# Mutating a helical minibinder against Chlamydia lumazine synthase

A tryptophan, the only one in the target sequence, offers its broad ring to the binder at this site on 6,7-dimethyl-8-ribityllumazine synthase from Chlamydia trachomatis serovar A, an enzyme of riboflavin biosynthesis. The binder has 65 residues and meets the target with two helices and the loop between them. All structures here are computed, and every statement about binding is a prediction drawn from the modeled interface, not a measurement.

Target sequence: MKPLKGCPVAKDVRVAIVGSCFNSPIADRLVAGAQETFFDFGGDPSSLTIVRVPGAFEIPCAIKKLLSTSGQFHAVVACGVLIQGETSHYEHIADSVAAGVSRLSLDFCLPITFSVITAPNMEAAWERAGIKGPNLGASGMKTALEMASLFSLIGKE

Starting binder: SERKRELRRALARLERALARVERAKREARKRGGYPPSAEAKRLSKLWARVADYILYTHYELWKEQ

Each variant is made from the best design so far, called the incumbent, and is compared with it. The starting binder is the first incumbent.

## L55→N

Binder L55, on helix 2, nestles among target R29, W126, A129, G130 and I131. It is the L55→N variant that is assessed here, and its predicted binding is weaker than the incumbent's.

Asparagine still touches target R29, W126 and I131 and makes a hydrogen bond to the backbone of A129, but the G130 contact goes, and binder W62 comes away from target W126. The new bond probably does not repay the cost of putting an amide in a largely nonpolar niche. Leucine stays.

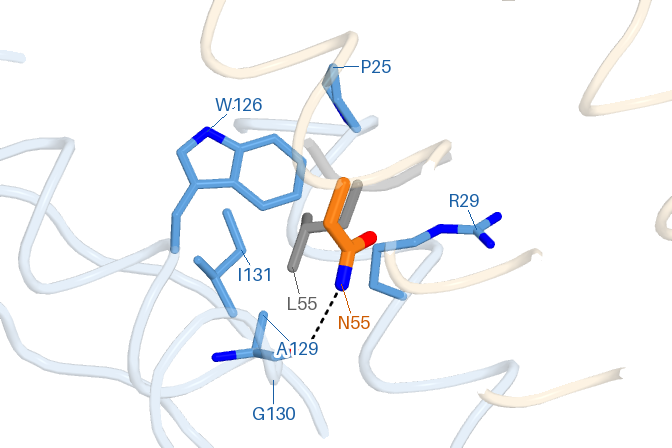
L55→N among target P25, R29, W126, A129, G130 and I131, with the old side chain in gray, the new one in orange and target residues in blue. Each close-up shows one of several predicted models, with close polar atoms joined by dashes; some don't hold up in repeat predictions, and the text doesn't count them.

## W62→L

Near the end of helix 2, binder W62 lies against target M122 and W126. Per the modeling, W62→L appears to compromise binding.

Leucine reaches only M122. Binder L55 also loses target G130, and binder Y59 loses target I131. Both side chains are hydrophobic, so the likely difference is the reach and flat surface of the indole, which may help seat this end of the helix. Tryptophan is kept.

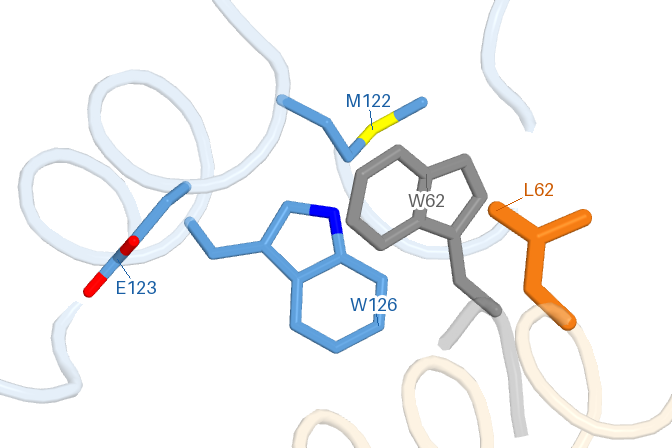
W62→L beside target M122, E123 and W126.

## Y59→N

Binder Y59, on helix 2, hydrogen-bonds to target E123 and rests against E123, W126 and I131. Engineered into the incumbent, the Y59→N mutation is predicted to loosen binding greatly.

The variant cannot be placed reliably on the target, so its contacts are unknown. Asparagine is presumably too short to replace either the ring or the hydroxyl at its tip. The incumbent is unchanged.

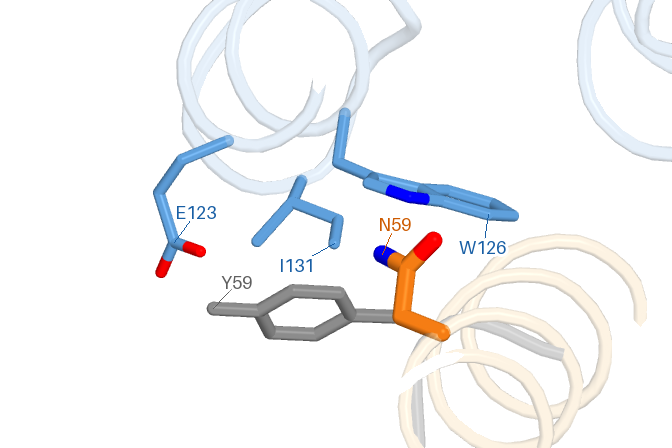
Y59→N, with the variant laid onto the earlier design's pose, near target E123, W126 and I131.

## Y34→G

Binder Y34 sits in the loop between the helices and leans on target F41 and G42. For the Y34→G variant, computed binding is weaker than that of the incumbent.

Glycine makes no lasting contact with the target. Removing the ring probably costs a foothold at this edge of the site, and glycine may also make the loop more mobile. The mutation is dropped.

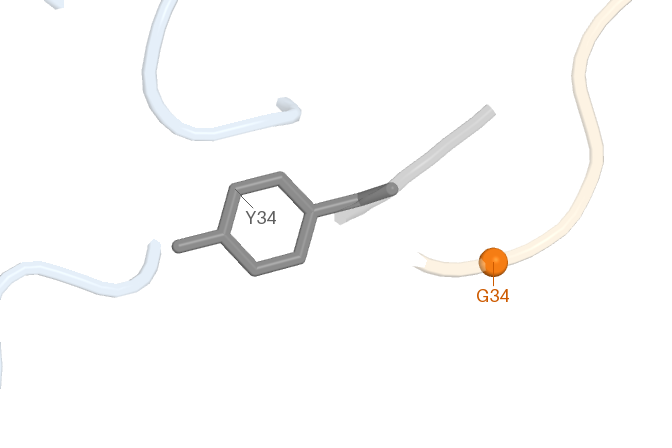
Y34→G, with the old binder laid onto the new pose and no target residue near enough to draw.

## S44→T

Binder S44, early in helix 2, forms a hydrogen bond with target D40. According to the calculation, S44→T appears to weaken binding.

Threonine keeps the bond and also presses against D40, so the contacts do not explain the result. Its branched side chain may suit the helix less well, or its methyl group may sit poorly beside a carboxylate. Serine remains.

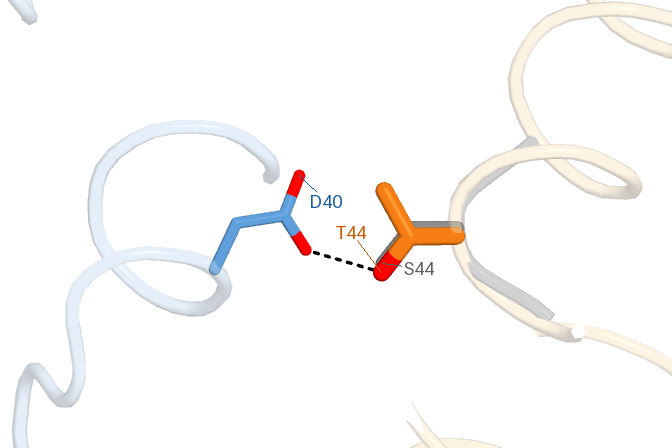
S44→T next to target D40.

## H58→A

On helix 2, binder H58 touches target P25 and W126. Built into the incumbent, the H58→A mutation loosens predicted binding.

Alanine retains W126 but no longer reaches P25, while binder I54 picks up a contact with target R29. The histidine ring seems to fill the space between proline and tryptophan in a way that a methyl group cannot. Histidine stays.

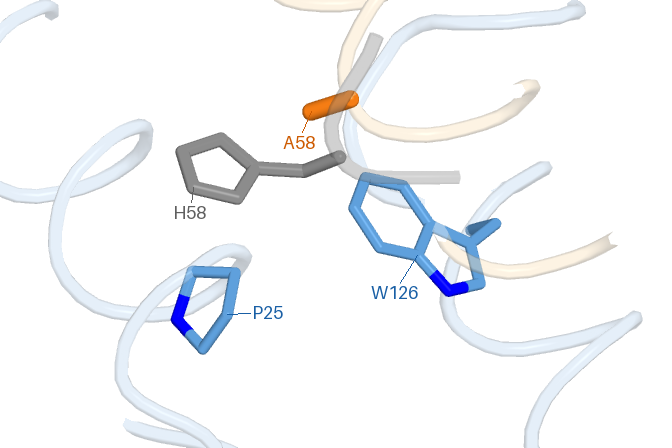
H58→A with target P25 and W126.

## Y56→F

Binder Y56, also on helix 2, lies against target I131. It is the Y56→F variant that is tested here, and its modeled binding is on par with the incumbent's.

Phenylalanine keeps the I131 contact, which suggests that the tyrosine hydroxyl contributes little. With no gain, the mutation is not carried forward.

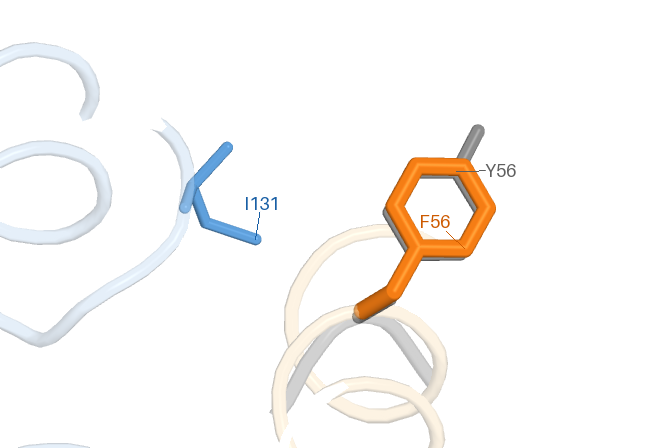
Y56→F beside target I131.

## Y56→V

This mutation replaces the whole ring of binder Y56, which meets target I131, with a small branched side chain. Per the prediction, Y56→V appears to be neutral.

Valine has no persistent contact with the target. Together with the phenylalanine result, this implies that the contact from position 56 is dispensable: a residue can touch the target without doing much to hold it. The incumbent keeps tyrosine.

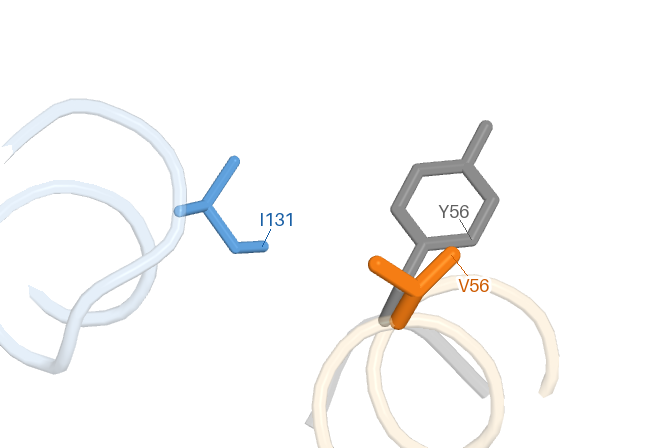
Y56→V beside target I131.

## Y34→P

Proline takes the place of binder Y34, the loop residue that contacts target F41 and G42. Introduced into the incumbent, Y34→P is expected to loosen binding.

Like glycine, proline fails to stay in touch with the target. A flexible replacement and a rigid one both fall short, so the missing aromatic contact is a likelier common cause than loop mobility. Tyrosine is retained.

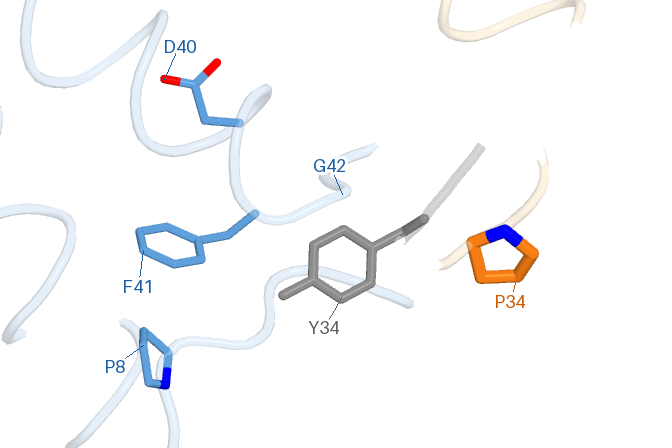
Y34→P near target P8, D40, F41 and G42.

## D52→Y

Binder D52, midway along helix 2, forms a salt bridge with target R29. For the D52→Y variant, predicted binding is stronger than that of the incumbent.

Tyrosine gives up the salt bridge and settles against target I131, while binder I54 gains a contact with target R29. The added packing plausibly outweighs the ion pair, since charged groups pay a price for shedding water when they meet. This variant becomes the incumbent.

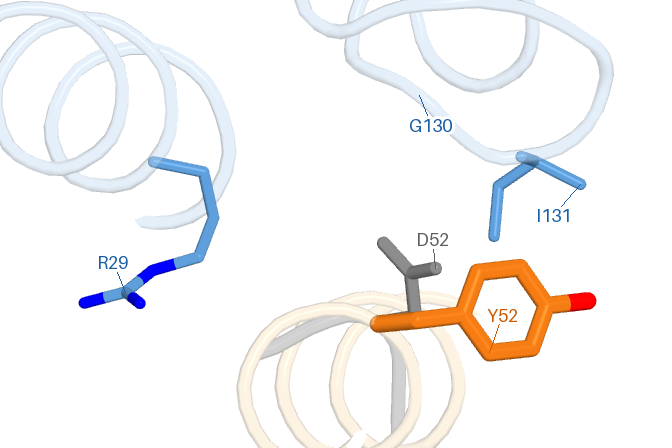
D52→Y with target R29, G130 and I131.

## S44→A

In the new incumbent, binder S44 still hydrogen-bonds to target D40. Per the modeling, S44→A appears to leave binding about the same.

Alanine cannot make that bond and only grazes D40. The bond therefore seems to be worth little, or alanine's preference for helices offsets its loss. Given the threonine result, small size may matter more here than a hydroxyl. Serine stays.

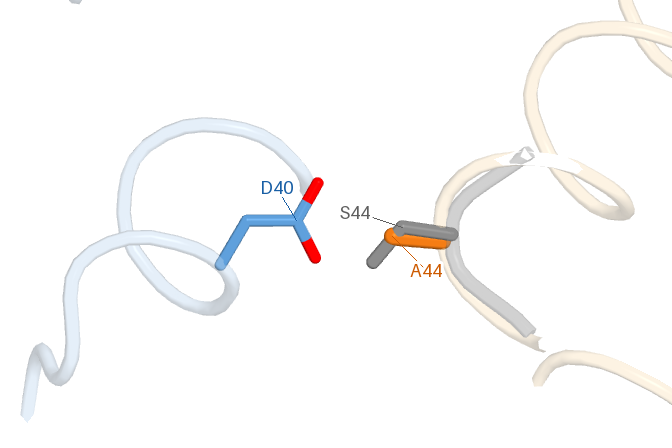
S44→A next to target D40.

## A51→L

Binder A51, on helix 2, only brushes target R29 in the incumbent. Engineered into that design, the A51→L mutation loosens computed binding.

Leucine makes fuller contact with target R29, and binder E15 gains a salt bridge to the same arginine. These gains do not account for the loss. One possibility is that a bulky nonpolar group shields the arginine from water without itself offering a polar partner. Leucine is not adopted.

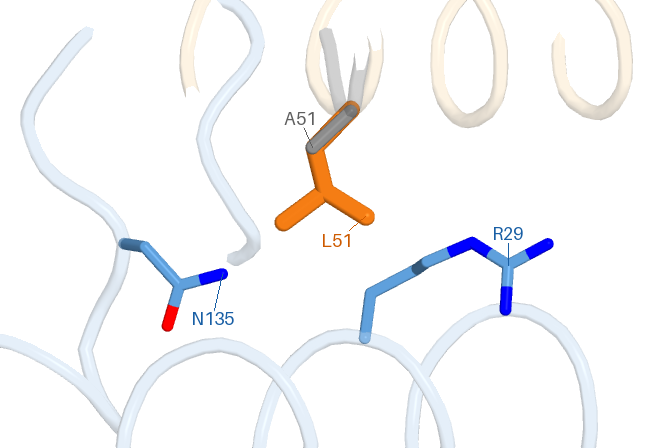
A51→L with target R29 and N135.

## E22→R

Binder E22, on helix 1, sits close to target E36, which is also negatively charged. It is the E22→R variant that is assessed here, and its predicted binding is weaker than the incumbent's.

Arginine forms a salt bridge with target E36 and a hydrogen bond with target Q35, contacts that look favorable and leave the outcome unexplained. Helix 1 is already rich in positive charge, and another arginine might compete with binder K25 for E36. Glutamate remains.

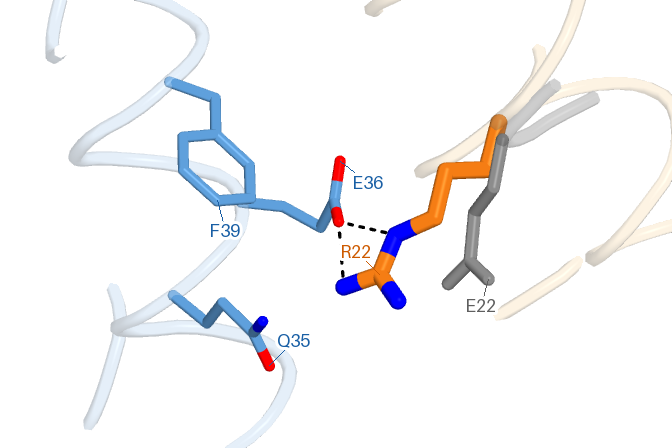
E22→R near target Q35, E36 and F39.

## K25→A

From helix 1, binder K25 makes salt bridges with target E36 and D40. According to the calculation, K25→A appears to compromise binding severely.

No trustworthy arrangement of the complex emerges for this variant. Alanine has neither the charge nor the length to engage the acidic pair, so the lysine is probably a main anchor for helix 1. It is kept.

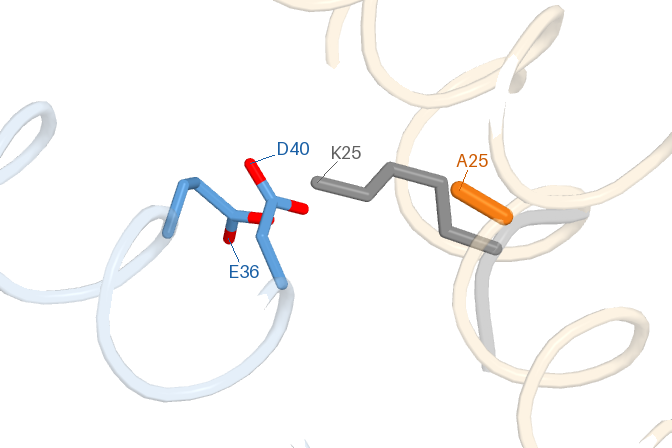
K25→A, with the variant laid onto the earlier design's pose, facing target E36 and D40.

## Y59→Q

In the incumbent, binder Y59 hydrogen-bonds to target E123 and lies along E123 and W126. Placed in this design, the Y59→Q mutation is predicted to loosen binding sharply.

Glutamine finds no stable contact. Binder Y56 also loses target I131, and binder W62 loses target W126. Both amides tried here fare very poorly, suggesting that the ability to hydrogen-bond is not enough and that the ring supports the packing around it. Tyrosine stays.

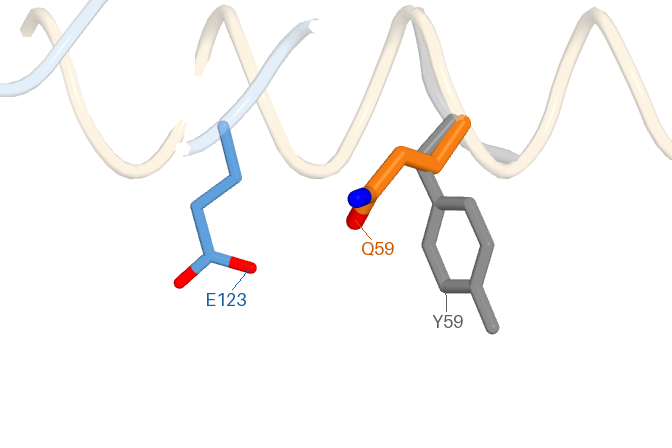
Y59→Q near target E123, with the old binder laid onto the new pose.

## W47→V

Binder W47, on helix 2, covers A32, G33 and E36 on a target helix. For the W47→V variant, modeled binding is far weaker than that of the incumbent.

Valine touches only E36, and binder I54 loses its contact with target R29. Alanine and glycine leave a shallow patch on a helix surface, which a broad indole can probably cover and a short valine cannot. The mutation is discarded.

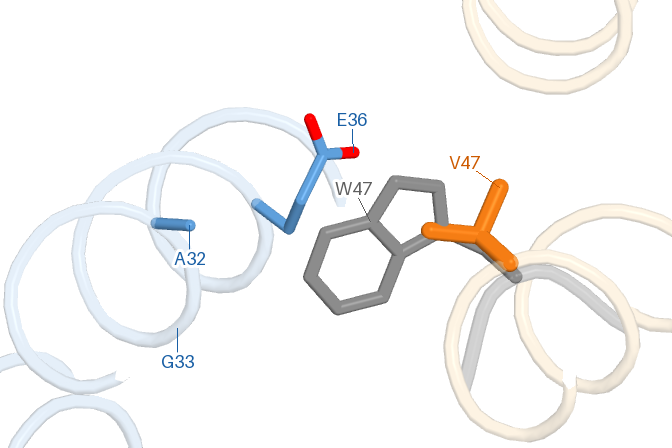
W47→V against target A32, G33 and E36.

## A51→D

This mutation puts a carboxylate at binder A51, whose methyl group makes only glancing contact with target R29. Per the prediction, A51→D appears to boost binding.

Aspartate forms a salt bridge with target R29 and a hydrogen bond with target N135, although binder L55 no longer touches the arginine. Set beside the leucine result, this suggests that the position rewards matching charge and polarity over bulk. Target R29 regains an acidic partner like the one it lost with D52→Y. The incumbent is now D52→Y + A51→D.

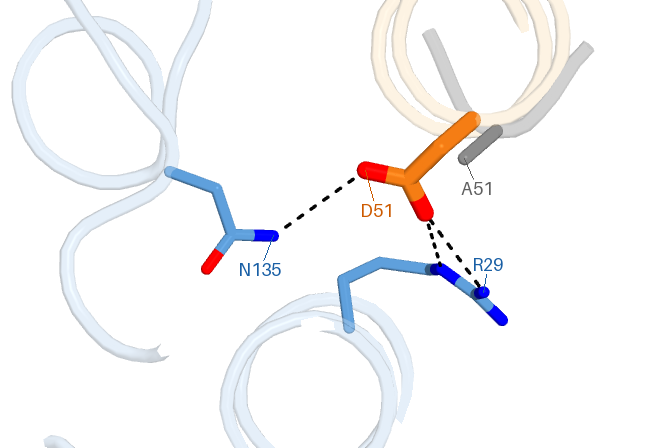
A51→D with target R29 and N135.

## I54→W

Binder I54, on helix 2, just skims target R29 in this incumbent. Engineered into it, the I54→W mutation greatly loosens predicted binding.

Tryptophan lies against target P25 and R29, and target I131 gains a contact with binder Y59 while losing that with binder Y56. The contacts alone do not explain so large a drop. The big ring may shift helix 2 or crowd the arginine that binder D51 engages. Isoleucine is retained.

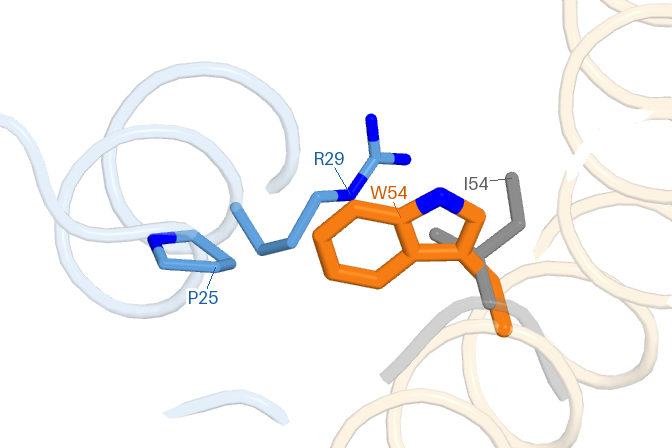
I54→W beside target P25 and R29.

## The resulting design: A51→D + D52→Y

The best design overall carries A51→D + D52→Y. Its predicted binding is far stronger than that of the starting binder, and its interface is modeled with confidence.

Final binder: SERKRELRRALARLERALARVERAKREARKRGGYPPSAEAKRLSKLWARVDYYILYTHYELWKEQ

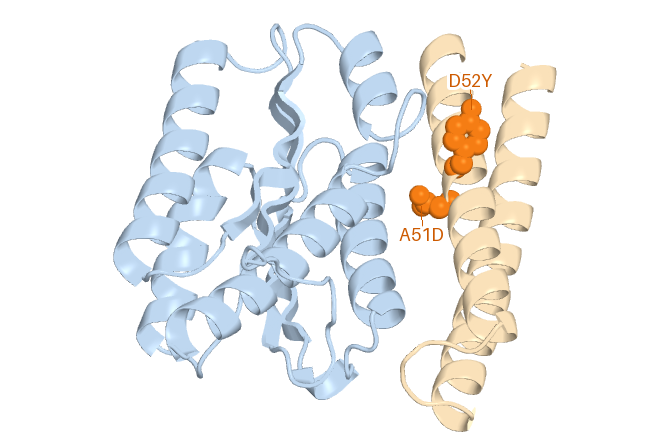
The whole final complex, with the target in pale blue, the binder in pale orange and the side chains changed by A51→D + D52→Y as orange spheres.

## What this target wants from a binder

The predictions favor keeping binder K25, W47 and Y59 above all. Position 25 calls for a long, positively charged side chain between target E36 and D40. Position 47 calls for a broad aromatic ring over target A32 and G33, and position 59 for a tyrosine that meets target W126 and hydrogen-bonds to E123. Binder L55, H58 and W62 support these with a nonpolar side chain and rings around target W126, while Y34 holds the loop against target F41 and G42.

In the middle of helix 2, the favored arrangement is an acid at position 51, facing target R29 and N135, and an aromatic residue at 52, against target I131. Binder position 56 tolerates phenylalanine or valine, and position 44 does about equally well with serine or alanine.

The predictions argue against shrinking the anchors or their supporting rings, and against amides at binder positions 55 and 59. They also disfavor threonine at 44, leucine at 51, arginine at 22 and especially tryptophan at 54. Each of those mutations adds contacts yet weakens predicted binding, so an extra contact in a model is not enough reason to adopt a mutation.